Engineer: The surface this binder covers is a helical stretch near the target's N-terminus, together with neighbouring loops. The target is a pentapeptide repeat-containing protein from a Candidatus Handelsmanbacteria bacterium, and the binder is an antibody Fv, numbered sequentially along each chain.

Target: MANDGHLKILHDETDVWNRWREENAHVMPDLNSADVGGANFRNADLNGANLRLAELGGADFSYATWTDGSKCAQGAIGGCNGG

Starting design: VH: EVQLLQSGAELVRPGALVKLSCKASGFSITEYKMHWVKQRPEQGLEWFGWIVARYDVTIYDPKFQGKASITADTSSNTAYLQLSSLTSEDTAVYYCAGGRLGEAAFAYWGQGTSVTVSS VL: DVLMTQTPLSLPVSLGDQASISCRSSQSLVDSKGDTKLEWYLQKPGQSPKLLIYKVSNRASGVPDRFSGSGSGTDFTLKISRVEAEDLGVYYCFQSAEEPYTFGGGTKLEIK

A model of the two together, with the target as the first chain:
Amino acid sequence: MANDGHLKILHDETDVWNRWREENAHVMPDLNSADVGGANFRNADLNGANLRLAELGGADFSYATWTDGSKCAQGAIGGCNGG
Amino acid sequence: EVQLLQSGAELVRPGALVKLSCKASGFSITEYKMHWVKQRPEQGLEWFGWIVARYDVTIYDPKFQGKASITADTSSNTAYLQLSSLTSEDTAVYYCAGGRLGEAAFAYWGQGTSVTVSS
Amino acid sequence: DVLMTQTPLSLPVSLGDQASISCRSSQSLVDSKGDTKLEWYLQKPGQSPKLLIYKVSNRASGVPDRFSGSGSGTDFTLKISRVEAEDLGVYYCFQSAEEPYTFGGGTKLEIK
Repeated sequence: MANDGHLKILHDETDVWNRWREENAHVMPDLNSADVGGANFRNADLNGANLRLAELGGADFSYATWTDGSKCAQGAIGGCNGG
Repeated sequence: EVQLLQSGAELVRPGALVKLSCKASGFSITEYKMHWVKQRPEQGLEWFGWIVARYDVTIYDPKFQGKASITADTSSNTAYLQLSSLTSEDTAVYYCAGGRLGEAAFAYWGQGTSVTVSS
Repeated sequence: DVLMTQTPLSLPVSLGDQASISCRSSQSLVDSKGDTKLEWYLQKPGQSPKLLIYKVSNRASGVPDRFSGSGSGTDFTLKISRVEAEDLGVYYCFQSAEEPYTFGGGTKLEIK
């Protein structure tokens, strides 16, 4: 199950999330089974995050850093690289 | 009634350290991004950084990294700005300001705290 | 850093005149959420700044409708349709699209 605290930060503002990631680099974000459908996560640093079983449909990941460290393309909806 | 009440004026010597406070009432600082803004005499406004107390995260303008330390105490609903190694360039009025996450940056402002650095 | 350039630096007016203040940014102010993070503040003599306009054109609570904001891309304008004595002071544009957040240099609205 997702960590509710991590999920709250991710939904607030991307700059808050990214700063939290930078200050807590030792923490692996746990978003397992989270429902983030339709959310705006453009530019979010998701490197190393656990997104297993998460609902991503419609979520915008344009320019995000994905869980494997790769960069998502512009127009990445519902996952990285749009595709 | 929302209010940000800042601590009183400071007269300090070069090299000293000062800690300014900004007590919020009418809202919880855990719901806000709290900022500090500097205004030197007869000059414009300059942003120092913000803190989000709920997550204990801060960002600074790189020009003030090492000069400024922004903290918060949620139990007293107070944000703080600590300035170190003071010089005459630090003589200014310092404002705290706040806004809800995702809204205007500075919806509320404190009255300002004057810091004078003199030898 | 995003440079915010205001013109004019000083704007002498008669009461009742229309006033127009320009702010230009060195890059787009659209943030990662798609909002244009351009704000306007007024600092009256001896007072703290106060929010007038956020997200380009939204008036803050309690701000009279003679204040209006407009613009897109990198060019933004604050207009005051009929200047009143209480409007005198220094106006700042401000961006929170990219850290560090930056202010324009200010425009002093003053009586001729």

Analyst: Every structure and outcome here is computed from modelled complexes, and none is measured. Residues labelled heavy-chain or light-chain are the binder's; the rest are the target's. The parent is the best design so far, initially the starting one, which has no reliable pose.

Engineer: Do heavy-chain G102R and light-chain S32Q and K33Y damage the interface?

Analyst: No, predicted binding benefits greatly, and this variant becomes the parent. In CDR-H3, the backbone of heavy-chain Arg102 hydrogen-bonds to Glu13. In CDR-L1, light-chain Gln32 hydrogen-bonds to Thr14 and Asp15, while light-chain Tyr33 rests against Glu13 and Asn40 and bonds to Thr14's backbone. Long hydrogen-bond donors plausibly suit this acidic, polar patch, though no single replacement can take the credit.

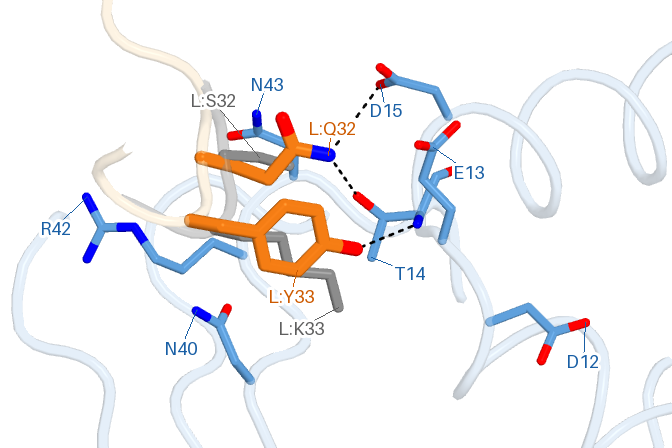
Light-chain K33Y and S32Q near Glu13, Thr14, Asp15 and Asn40, with old side chains gray, new ones orange and target residues blue. In every panel, a dashed line is a polar contact in that particular model; the text goes by what most predictions agree on, which may be fewer bonds.

Engineer: Could heavy-chain L101F with light-chain A97R weaken the interaction?

Analyst: Unlikely; the pair should strengthen it, and both carry forward. Heavy-chain Leu101 touches only Asp12, whereas the broader phenylalanine also covers Glu13 and Val16. Light-chain position 97, in CDR-L3, has no lasting contact either way, but light-chain Glu99 no longer sits close to the like-charged Asp15. Better packing and less repulsion may both contribute.

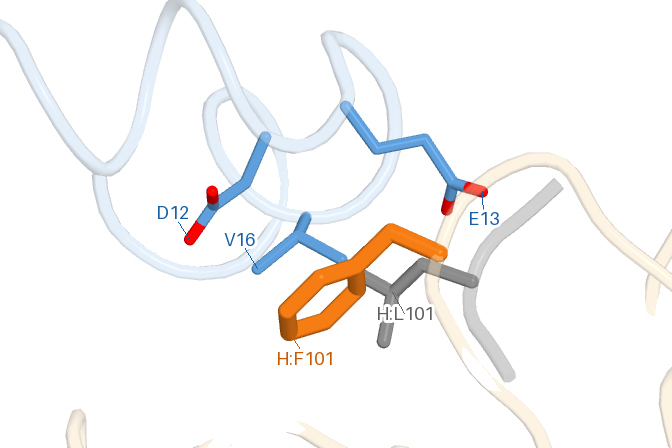
Heavy-chain L101F beside Asp12, Glu13 and Val16.

Engineer: Are heavy-chain Y55F and R102N with light-chain Q32M expected to enhance or reduce affinity?

Analyst: They are expected to reduce it sharply, leaving no dependable pose. In the parent, heavy-chain Tyr55 of CDR-H2 hydrogen-bonds to Asp12, and heavy-chain Arg102 reaches the backbone of His11 and Asp12. Phenylalanine lacks the hydroxyl, asparagine is shorter, and methionine cannot reproduce light-chain Gln32's bonds to Thr14 and Asp15. Any of these could matter.

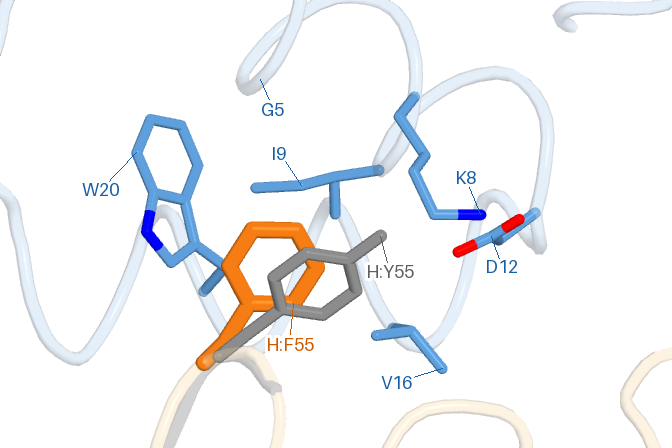
Heavy-chain Y55F, overlaid on the parent's pose, near Ile9, Asp12 and Val16.

Engineer: Is the variant with light-chain Q32S and Y33N an improvement or a regression?

Analyst: A large predicted regression, with no settled placement. The parent's glutamine and tyrosine bridge the Thr14 region and the Asn40 loop, with the glutamine also lying against Arg42. Serine and asparagine remain polar but are probably too short to span that gap.

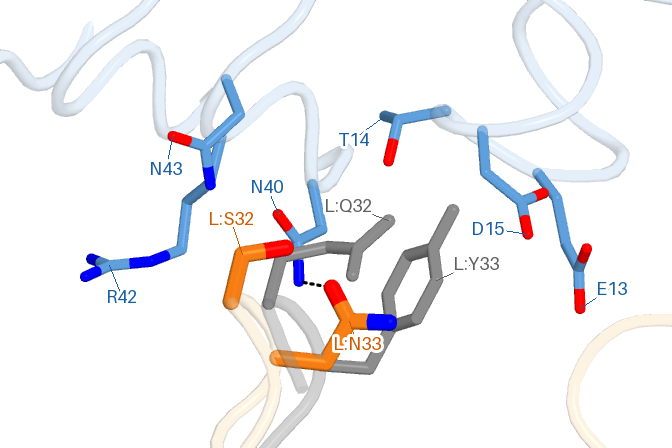
Light-chain Q32S and Y33N near Thr14, Asp15, Asn40 and Arg42.

Engineer: How do heavy-chain R54K, Y55E and T58K alter recognition?

Analyst: Predicted recognition worsens greatly, and the pose becomes uncertain. Heavy-chain Lys54 retains the positive charge that sits near Lys8 in the parent. Glutamate replaces a ring packed against Ile9 and Val16, and may repel Asp12. Heavy-chain Thr58 binds Arg19 and Glu23 through its backbone, so lysine's effect there is unclear.

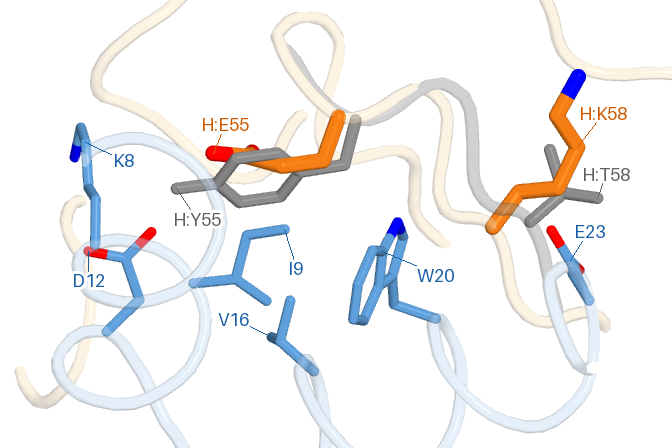
Heavy-chain Y55E and T58K with Ile9, Asp12, Val16 and Glu23.

Engineer: Does heavy-chain Y55H alone harm the interface?

Analyst: Yes, binding likely suffers. Histidine keeps the hydrogen bond to Asp12 and the contact with Ile9, but trades Val16 for Lys8. Nearby, heavy-chain Val57 shifts from Glu23 to Arg19. The hydrogen bond seems insufficient by itself, and a more polar ring may suit this partly hydrophobic spot less well.

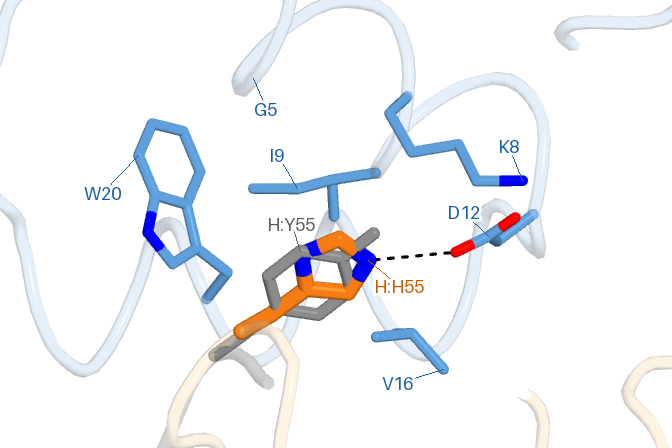
Heavy-chain Y55H among Lys8, Ile9, Asp12 and Val16.

Engineer: Could heavy-chain F101H with light-chain Y33N weaken binding?

Analyst: Yes, it likely weakens severely, and no convincing pose emerges. Histidine puts a smaller, polar ring where phenylalanine covers Asp12, Glu13 and Val16. Asparagine removes the tyrosine that links Thr14 and Asn40. Both replacements plausibly cost packing, in unknown proportions.

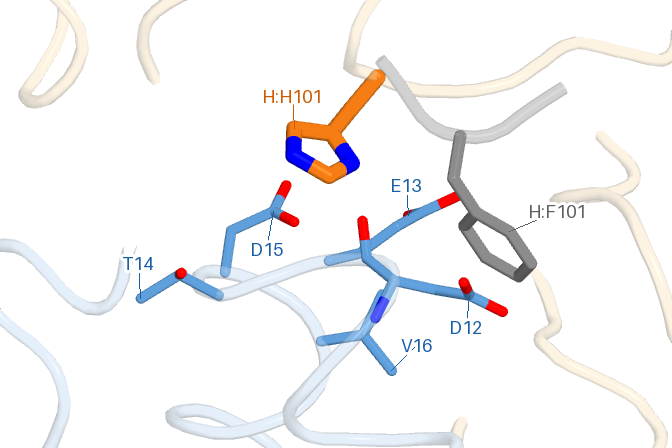
Heavy-chain F101H near Asp12, Glu13 and Val16.

Engineer: What is expected for affinity with heavy-chain Y55H plus light-chain Y33F?

Analyst: A steep predicted reduction, without a trustworthy pose. The histidine alone is a milder setback that retains a pose, so the extra loss points to light-chain Y33F. It removes just the hydroxyl, suggesting that the bond to Thr14's backbone matters, at least alongside this histidine.

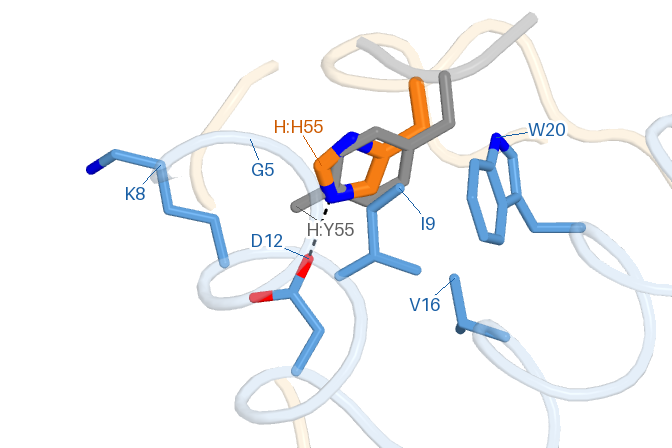
Heavy-chain Y55H with Lys8, Ile9, Asp12 and Val16.

Engineer: Is heavy-chain Y55I a step forward or back from the parent?

Analyst: A predicted step forward, and it becomes the parent. Isoleucine gives up the Asp12 hydrogen bond and the Val16 contact, but nestles against Ile9 and Trp20. Heavy-chain Arg54 now forms a salt bridge with Asp12. Heavy-chain Val57 moves from Glu23 to Arg19, and heavy-chain Thr58 loses its bond to Glu23. I infer that a branched hydrophobe fits this helical face better than tyrosine or histidine, while leaving Asp12 to a charged partner.

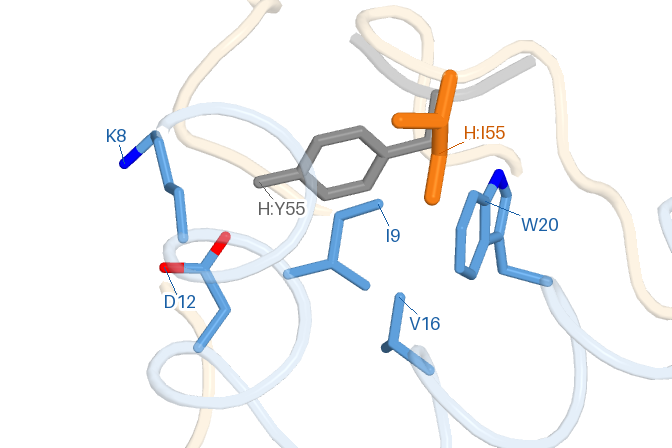
Heavy-chain Y55I beside Ile9, Asp12 and Trp20.

Engineer: What happens to recognition with heavy-chain D56L and F101S and light-chain Y33T?

Analyst: Modelled recognition is far poorer, with no clear docking position. Heavy-chain Asp56 only grazes Glu23, so it has little contact to lose. The other replacements swap rings for small hydroxyl side chains, probably uncovering Glu13, Val16 and Asn40.

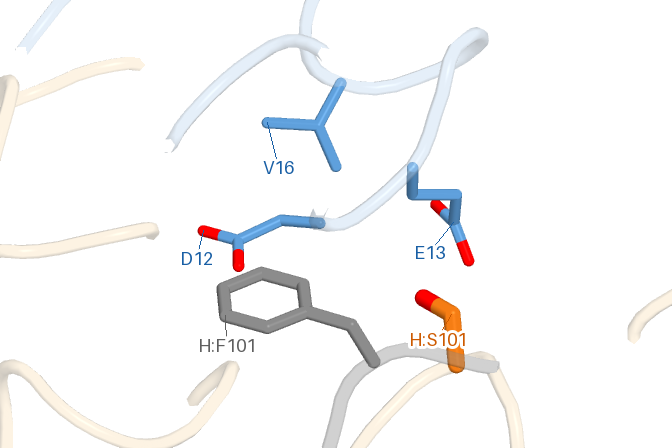
Heavy-chain F101S, superimposed on the parent's pose, near Asp12, Glu13 and Val16.

Engineer: Do heavy-chain I59W, F101T and R102K damage the interface?

Analyst: Yes, binding likely suffers badly, and the placement is unresolved. Tryptophan may crowd Arg19, which heavy-chain Ile59 rests against, and threonine offers less surface than phenylalanine. Lysine keeps arginine's charge but lacks the flat, branched tip that can bond to the backbone of both His11 and Asp12. These effects cannot be separated.

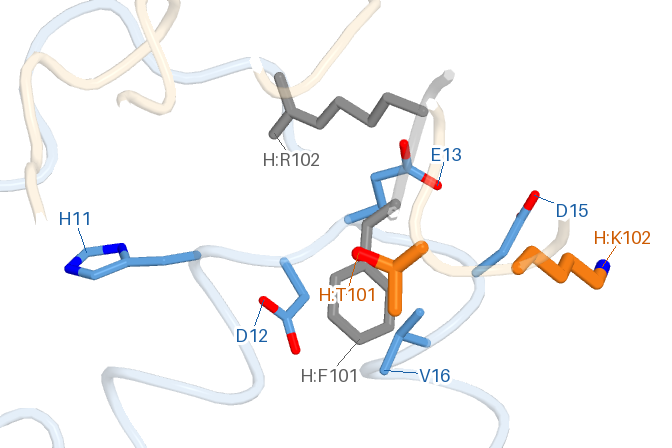
Heavy-chain F101T and R102K near His11, Asp12, Glu13 and Val16.

Engineer: Could heavy-chain I55Y and I59E with light-chain Y33H loosen the interaction?

Analyst: Yes, it likely weakens greatly, with no credible pose. Restoring tyrosine undoes the favorable isoleucine against Ile9 and Trp20. Glutamate could pair with Arg19 in principle, but replaces hydrophobic packing there. Histidine may fall short of Thr14's backbone.

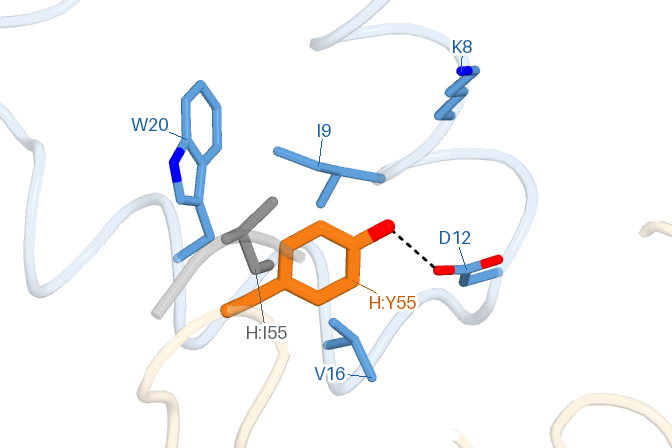
Heavy-chain I55Y near Ile9, Asp12, Val16 and Trp20.

Engineer: Should heavy-chain K33M, I55M and D56A raise or lower affinity?

Analyst: They are expected to lower it substantially, and the model finds no firm pose. Heavy-chain Lys33, in CDR-H1, has a salt bridge with Glu13 that neutral methionine cannot make. The other methionine is hydrophobic but more flexible than isoleucine, while alanine replaces a marginal contact. The lost charge pair is a plausible cause, though it isn't isolated.

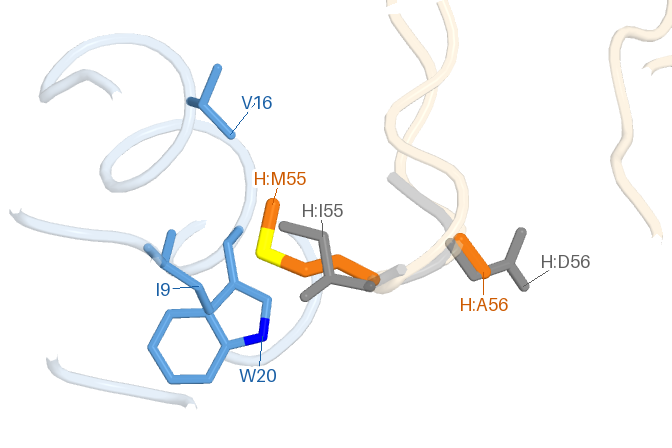
Heavy-chain I55M and D56A, placed on the parent's pose, with Ile9, Val16 and Trp20.

Engineer: Do heavy-chain R54L and R102G with light-chain T36S improve on the parent or regress?

Analyst: They regress markedly in the prediction, although a pose remains. Heavy-chain Leu54 lies against Gly5 and His6, without the Asp12 salt bridge. Heavy-chain Gly102 keeps the backbone bond to Glu13 but loses the bonds to His11 and Asp12. Light-chain position 36 makes no persistent contact either way.

Elsewhere, heavy-chain Glu31 loses its salt bridge with Lys8, heavy-chain Thr58 releases Arg19, and heavy-chain Phe101 trades Asp12 for Ile9. Light-chain Tyr33 gains bonds to His11 and Thr14, apparently too little compensation for losing the arginines' hold around Asp12.

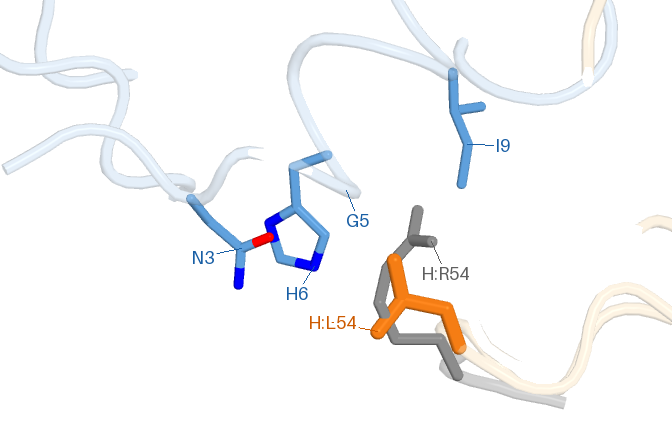
Heavy-chain R54L near Gly5, His6 and Ile9, with the parent laid onto the new pose.

Engineer: How do heavy-chain V57Q and R102Q with light-chain Y33F change recognition?

Analyst: Predicted recognition deteriorates sharply, leaving the pose in doubt. One glutamine brings polarity where valine packs against Arg19 and Trp20, and the other removes a positive charge beside Asp12 and Glu13. Phenylalanine again cannot bond to Thr14's backbone. Each could contribute.

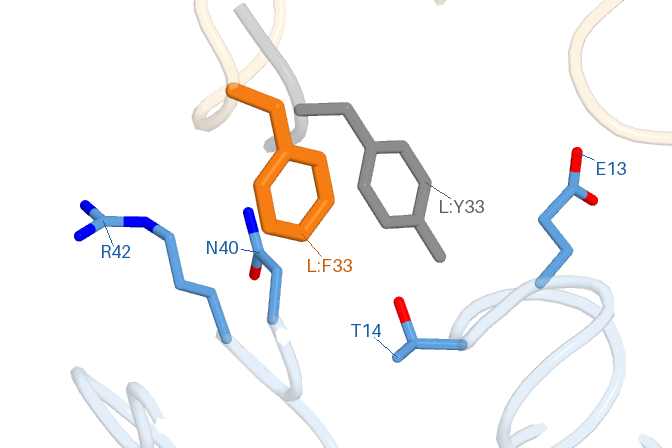
Light-chain Y33F, overlaid on the parent's pose, near Glu13, Thr14 and Asn40.

Engineer: Do heavy-chain R54W and D56N hurt the interface?

Analyst: Yes, binding likely suffers. Tryptophan lies against Gly5, Lys8 and Ile9 and removes the like-charge encounter with Lys8, but forfeits the Asp12 salt bridge. Asparagine brushes Glu23 just as aspartate does. The salt bridge seems worth more than the added packing, though the asparagine may contribute to the loss.

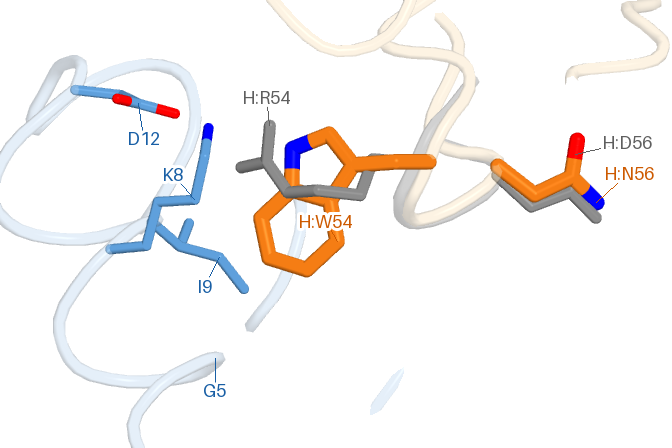
Heavy-chain R54W and D56N with Gly5, Lys8, Ile9 and Asp12.

Engineer: Which design comes out best overall?

Analyst: The one carrying heavy-chain Y55I, L101F and G102R and light-chain S32Q, K33Y and A97R. It is predicted to bind far better than the start, with a confidently modelled interface.

Final design: VH: EVQLLQSGAELVRPGALVKLSCKASGFSITEYKMHWVKQRPEQGLEWFGWIVARIDVTIYDPKFQGKASITADTSSNTAYLQLSSLTSEDTAVYYCAGGRFREAAFAYWGQGTSVTVSS VL: DVLMTQTPLSLPVSLGDQASISCRSSQSLVDQYGDTKLEWYLQKPGQSPKLLIYKVSNRASGVPDRFSGSGSGTDFTLKISRVEAEDLGVYYCFQSREEPYTFGGGTKLEIK

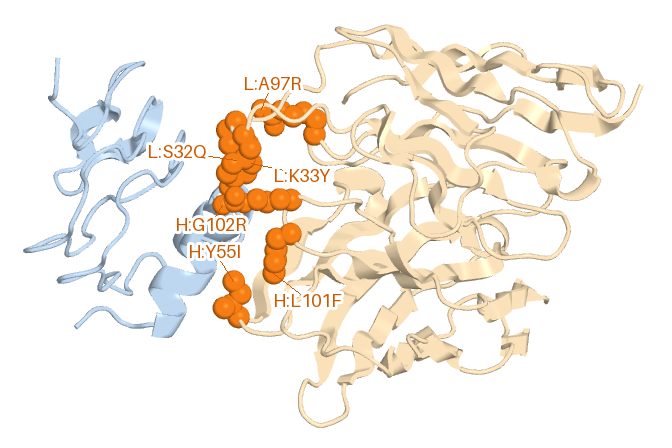
The whole final complex, with the target pale blue, the binder pale orange and side chains that differ from the start as orange spheres.

Engineer: What does this target want from a binder?

Analyst: The predictions favor positive side chains around its acidic loop: heavy-chain Arg54 at Asp12, heavy-chain Lys33 at Glu13, and heavy-chain Arg102 along the neighbouring backbone. Heavy-chain Glu31 complements Lys8.

On the helical face they favor hydrophobic packing: branched heavy-chain Ile55 against Ile9 and Trp20, and aromatic heavy-chain Phe101 across Asp12, Glu13 and Val16. Heavy-chain Trp50, Val52, Val57 and Ile59 extend that cover over Val16, Arg19 and Trp20. Between Thr14 and Asn40, they favor long hydrogen-bonding side chains, light-chain Gln32 and Tyr33.

They argue against shrinking heavy-chain Phe101 or light-chain Tyr33, removing that tyrosine's hydroxyl, trading the heavy-chain arginines for other side chains, or putting polar rings at heavy-chain position 55. That position has the firmest evidence, because only there are replacements compared singly.